# Mutating a minibinder against a RidA family protein

The target was a RidA family protein from Alphaproteobacteria.

Target sequence: MVIPTDRAQAAYDQIHYAPARRAGDYLYISGVIAGPRAGEGRDAAAFKDQARRAFRTIEATLKAEGLTFADVTMINSFHVWNGPGFTGSREEQFATFSAAKDEFMPAPHPAWTAVGTTGLLAPDGVVEIQMIAYAPKRGGRR

Its site comprised an N-terminal segment, a charged helix and neighbouring loops with exposed hydrophobic side chains. The binder had 71 residues.

Starting binder: MLEELIERLKEAGVEYEEDDDYLYIYFDSSIDNPGAYDEEIIDKDEPEEEIKKLVKEAEKGIEEFEKRRNQ

The two are predicted to dock like this:
């Protein structure tokens, strides 16, 4: 169970989810939403910064387990192509997301599923990012 | 630089947490709205240039937080 902050502990206790949970040799990381805060733009440049912010959140979760993005084997991205949080085309949103992802996730590249959805739990959310990392216990052969 | 930002956060009433590696800033403190994700994280090990950029982003967030409080 990965709970790096008091805020994450409160969410665990009250809303019943964790930032990440280990099962066997794998770390399952809860989805992180990228989107505009109050006062932020909704164009591609603003979205790139918002995606970077989401990747930094995931990075902090990985580091709590001594991992980096190199340990991530699967990424699922759930995109709101035509929602209020983003004013560009699907192609522009995906290209922008991909560029931000490349800043954090070098080779070897993970498996990736990218799909569209009509909305996320956050009303103005643009993309939700879910990852699974290879995270064997140290010294951890039986 | 981060010490000055933390004083700004305290003065504005913005919730934050800190450990050896990170400063976590919460511009929306409601946990009853799990889809409202309004967190900023600053990695203390980043180059000073990157930390300056993230601090400027955080200061904009503080300004927006103060605007909302005045309504």

All structures and outcomes here came from computation; no affinity was measured.

## Candidate 1

When Y26→D, Y37→H and R68→F were introduced, the complex was predicted to be weaker than with the starting design. Binder Y26 had rested against target R7, binder R68 against target A38, and binder Y37 had grazed target I33. The mutant could not be placed reliably, leaving the cause open.

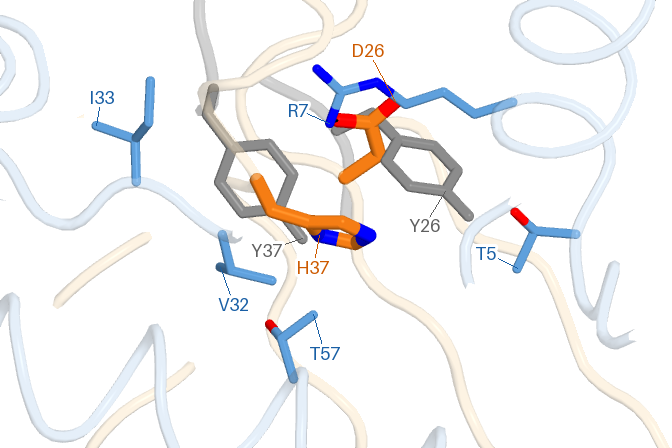
Y37→H and Y26→D, with old side chains in gray, new ones in orange and target residues, including R7 and I33, in blue. Here and below, any dashes link polar atoms that lie close in one sampled model; the text counts only contacts that most of the models share.

## Candidate 2

Swapping in E17→I and D45→E left a weaker predicted binder, with no dependable pose. Binder strand residue E17 had hydrogen-bonded to the backbone of target D6 and R7, which an isoleucine side chain cannot do. Binder D45 had formed a salt bridge with target K63; glutamate kept that charge, making E17→I the likelier cause.

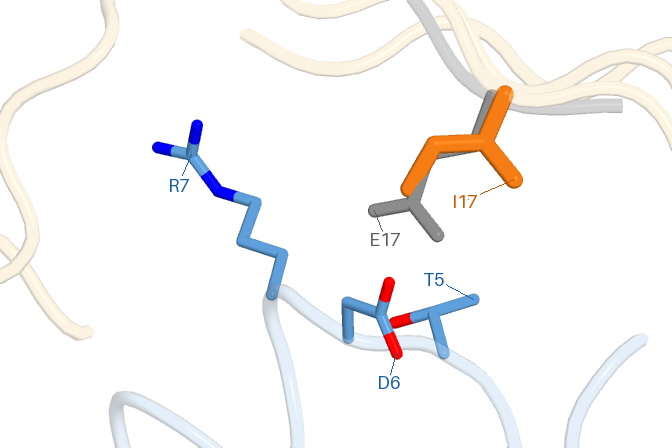
E17→I beside target T5, D6 and R7.

## Candidate 3

Y26→R with E64→K was flagged as probably looser than the current lead in the prediction, which gave no trustworthy pose. Binder Y26 had lain against target R7, and binder E64 against target A38 and G39. Both charges tried at position 26 had now accompanied losses, suggesting that the aromatic ring mattered.

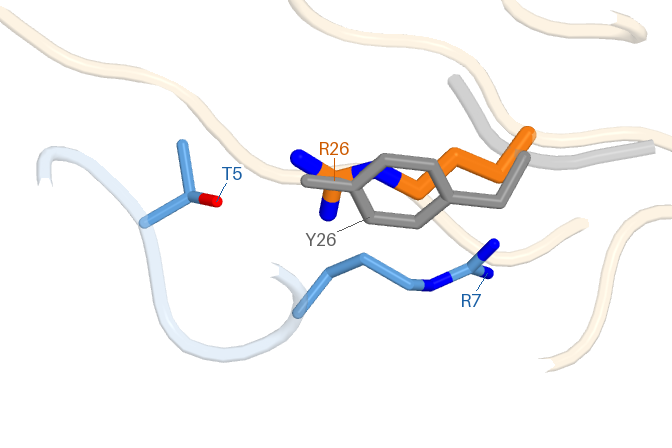
Y26→R near target T5 and R7.

## Candidate 4

Here is what D21→S and G35→E did: they kept predicted affinity about the same. Binder S21 lost the salt bridge to target K63, while binder E35 settled against target L121 and A122, which glycine had only brushed. These changes may have cancelled. Neither was kept.

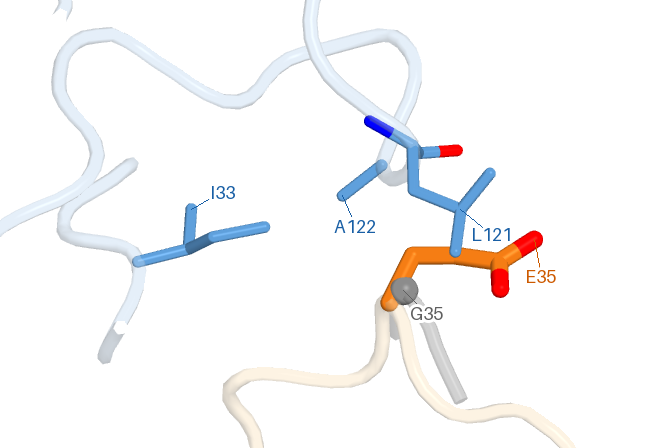
G35→E with target I33, L121 and A122.

## Candidate 5

Predicted affinity following S29→D and Y37→P was roughly maintained. Binder loop residue 29 still only skimmed target R7. Binder P37 sat against target I33 and G35, where tyrosine had made little contact, but without evident benefit. The starting design remained the current lead.

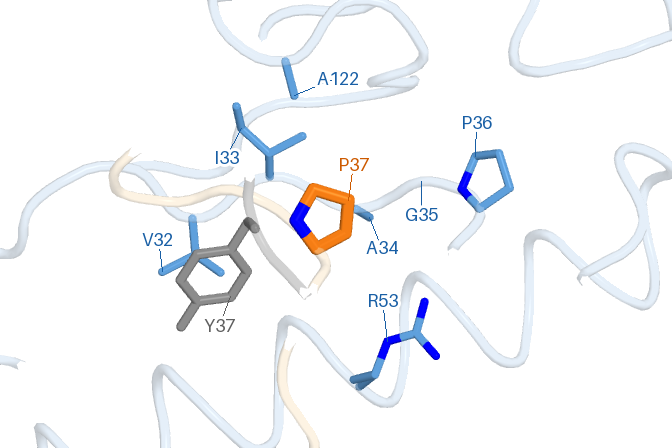
Y37→P among target I33, G35 and R53.

## Candidate 6

When Y22→N and N33→S were introduced, the modelled complex was tighter. Binder strand residue 22 gave up most of its contact with target A60 and K63, while loop residue 33, previously unengaged, met target L121. The smaller asparagine may have let the neighbouring strand settle, since binder I41 now reached target A60. Both mutations were carried forward.

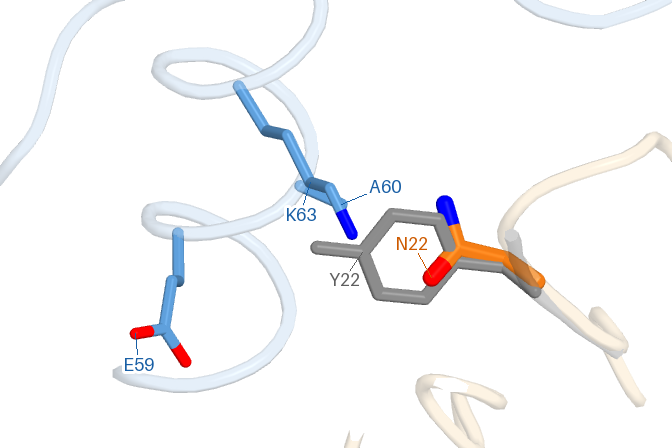
Y22→N facing target E59, A60 and K63.

## Candidate 7

Swapping in D19→E and I31→P weakened predicted binding. Binder I31 had leaned on target R7 and A11, whereas proline made no lasting contact, and binder D28 lost its backbone hydrogen bond to target R7. Proline may have distorted the loop. Binder residue 19 lost only a glancing contact with target P4.

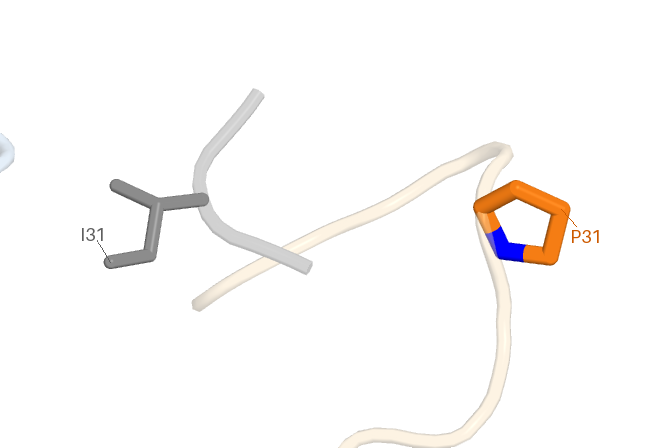
I31→P, with the old binder overlaid on the new pose and no target residue near enough to draw.

## Candidate 8

D19→E, A36→G and E39→L were flagged as probably looser than the current lead in the model. All three positions had little or no target contact before or after, so their contacts did not explain the result. Nearby, binder P34 lost contact with target I15.

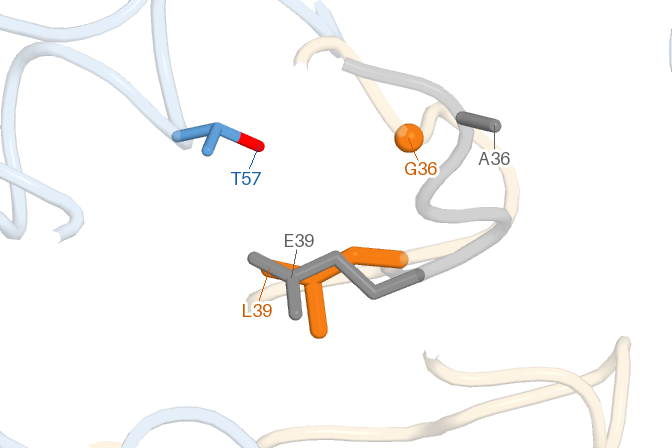
E39→L and A36→G with target T57.

## Candidate 9

E39→I and E40→Q kept computed affinity essentially unchanged and were not adopted. Binder strand residue 40 traded salt bridges with target R37 and R56 for a hydrogen bond to R37, still lying against target R53. Binder residue 39 stayed peripheral. A neutral polar side chain seemed tolerable, perhaps because binder E50 now paired with target R56.

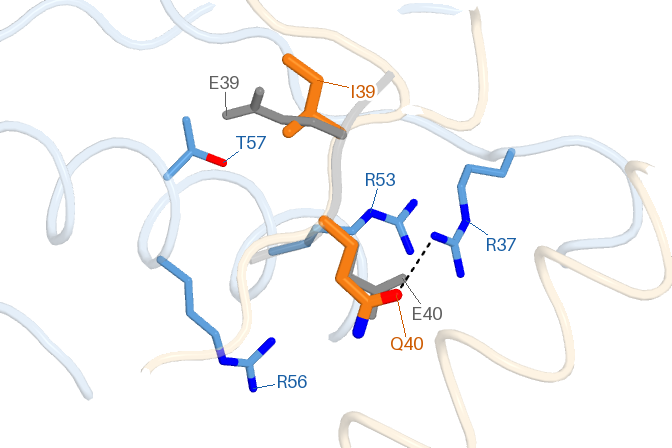
E40→Q and E39→I near target R37, R53 and R56.

## Candidate 10

Predicted affinity following E17→I and D28→E decreased, and no reliable pose emerged. Isoleucine again removed the side chain that bonded to the target backbone at D6 and R7. Binder D28 had engaged target R7 through its own backbone, which glutamate could in principle preserve, so suspicion again fell on position 17.

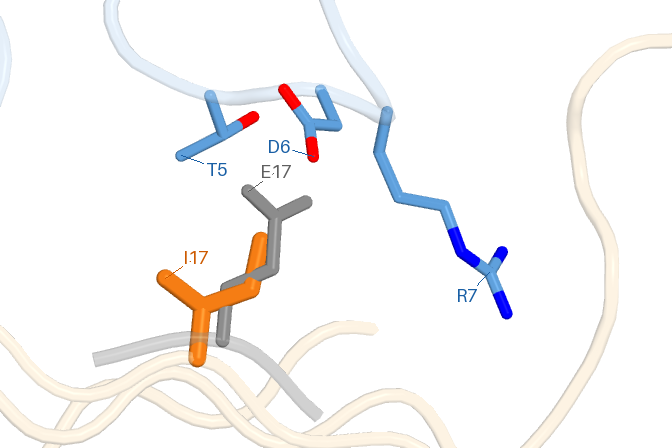
E17→I alongside target T5, D6 and R7.

## Candidate 11

When G35→A, I41→V and K53→Y were introduced, the predicted complex was tighter. Binder A35 made nonpolar contact with target L121 and A122, while binder V41 drew back from target T57 and A60. On the binder helix, Y53 replaced a lysine close to positively charged target R52 and hydrogen-bonded to target D49. Better loop packing or reduced repulsion could explain the gain. All three were kept.

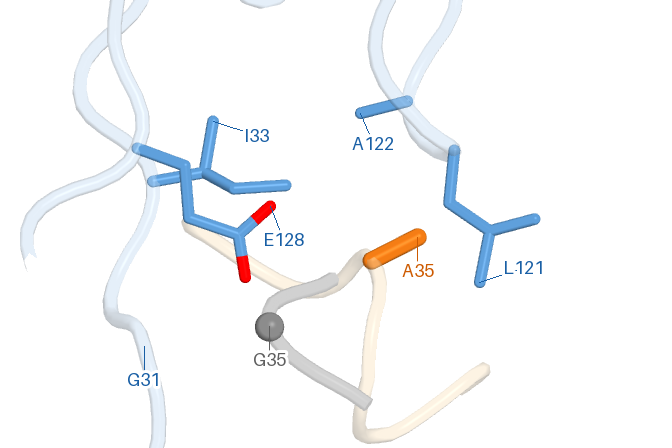
G35→A among target I33, L121 and A122.

## Candidate 12

Swapping in A36→G and Y37→P gave a stronger predicted binder, which became the current lead. Binder Y37 had by now spread across target I33, G35 to R37, and A122. Proline retained the I33 contact, and its backbone hydrogen-bonded to target R37 and R53. Binder G36 came into light contact with the target.

Each mutation had appeared earlier without a gain. Flexible glycine may have helped position the rigid proline, although the surrounding sequence had also changed.

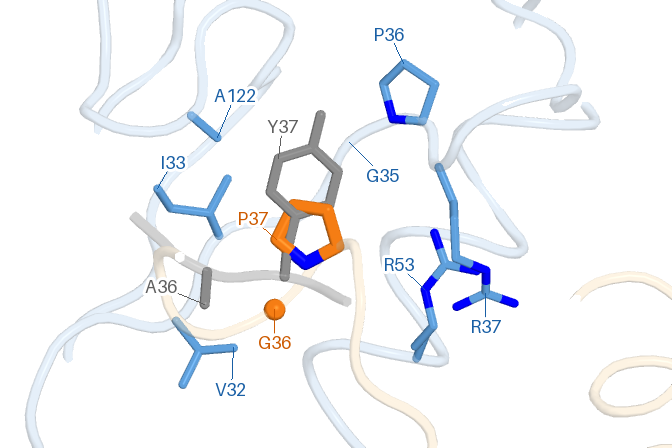
Y37→P and A36→G beside target I33, R37 and R53.

## Candidate 13

D32→M with P34→V was flagged as probably tighter in the prediction. Binder D32 had scarcely reached target I15, whereas methionine lay against target I15 and L121, plausibly a better match for those hydrophobic side chains. Binder residue 34 shifted from target L121 and A122 to target R7, A11 and Y17. The backbone of binder S29 also gained a hydrogen bond to target R7. Both mutations were retained.

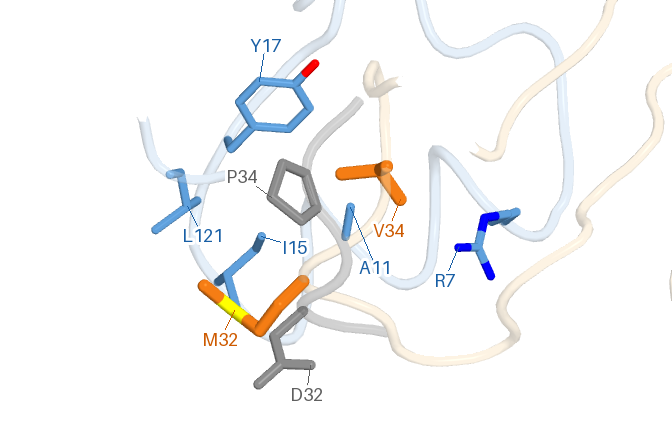
P34→V and D32→M with target R7, A11, I15, Y17 and L121, the old binder overlaid on the new pose.

## Candidate 14

Here is what F27→N and D43→N did: they lowered predicted affinity. Binder residue 27 still touched target R37, but without an aromatic face. Binder residue 43 went from a salt bridge with target K63 to a hydrogen bond. Either change could have contributed.

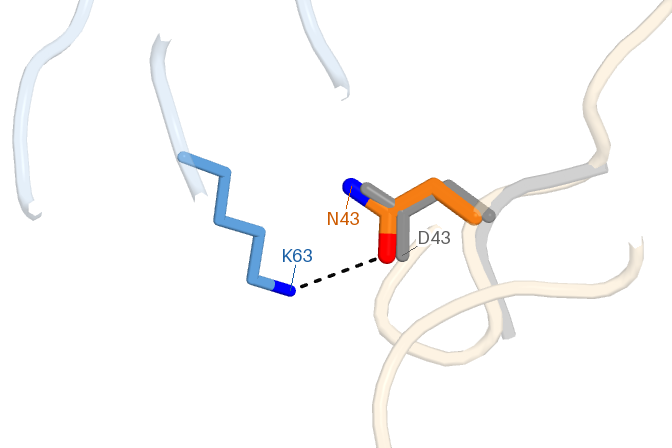
D43→N beside target K63.

## Candidate 15

Predicted affinity following E17→L and Y24→L decreased sharply. Binder L17 touched target I3 and T5 but lost glutamate's hydrogen bonds to the target backbone. Binder L24 lost tyrosine's contact with target T5. Hydrophobic contact apparently could not replace this grip on the N-terminal segment.

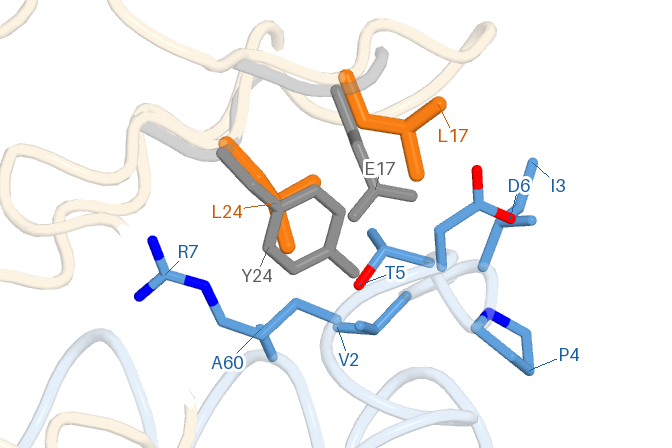
E17→L and Y24→L near target I3, T5, D6 and R7.

## Candidate 16

When I31→P, E40→L and D43→N were introduced, the modelled complex was far weaker. Binder L40 lost salt bridges to target R37, R53 and R56, and binder N43 lost the bridge to target K63. Binder P31 still met target A10 and A11, but nearby S29 and V34 lost contacts. Both lost charge pairing and a disturbed loop were plausible causes.

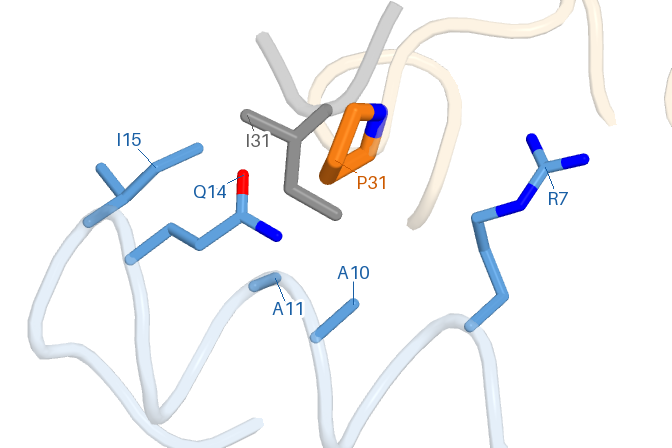
I31→P near target R7, A10 and A11.

## Candidate 17

Swapping in V41→I, E46→K and Y53→K left an about equally good predicted binder. Binder I41 added contact with target A60, and binder K46 turned a like-charge approach to target E59 into a salt bridge. Binder K53 lost the hydrogen bond to target D49, possibly offsetting those gains. The current lead stood.

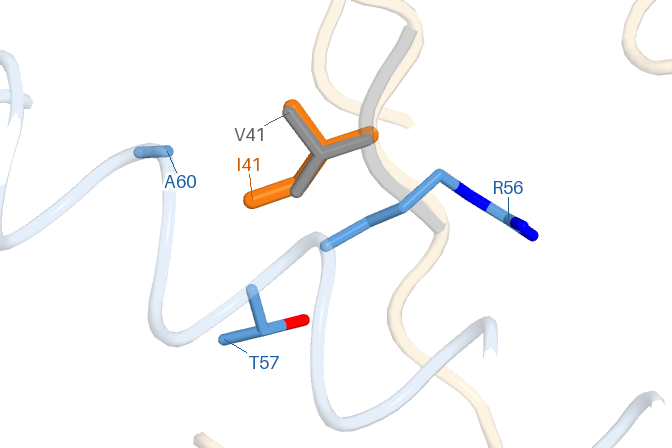
V41→I facing target R56, T57 and A60.

## What the predictions favored

Candidate 13 was the best design, predicted to bind far better than the start. It carried Y22→N, D32→M, N33→S, P34→V, G35→A, A36→G, Y37→P, I41→V and K53→Y.

Final binder: MLEELIERLKEAGVEYEEDDDNLYIYFDSSIMSVAGPDEEVIDKDEPEEEIKYLVKEAEKGIEEFEKRRNQ

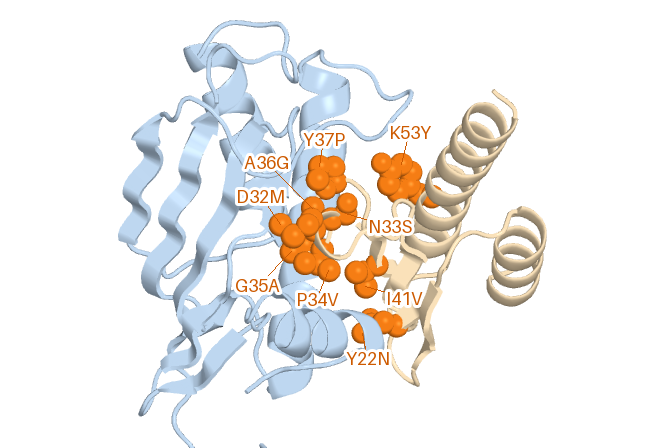
The final complex, with the target in pale blue, the binder in pale orange and side chains differing from the start as orange spheres.

Because mutations came in groups, preferences at single positions remained inferences. The predictions favored a binder loop with hydrophobic I31, M32 and V34 against target A10, A11, I15, Y17 and L121. Small A35 and G36 followed by P37 suited the surface around target I33, while the loop backbone hydrogen-bonded to target R7, R37 and R53.

Around that loop, they favored a hydrogen-bond acceptor at binder position 17, aromatic residues at 24 and 26, and acidic residues at 40 and 43 facing the target's arginines and K63, though glutamine was tolerated at 40. The binder changes they suggested avoiding were aliphatic residues at 17, 24 or 40, charge at 26, proline at 31 and loss of the charge at 43.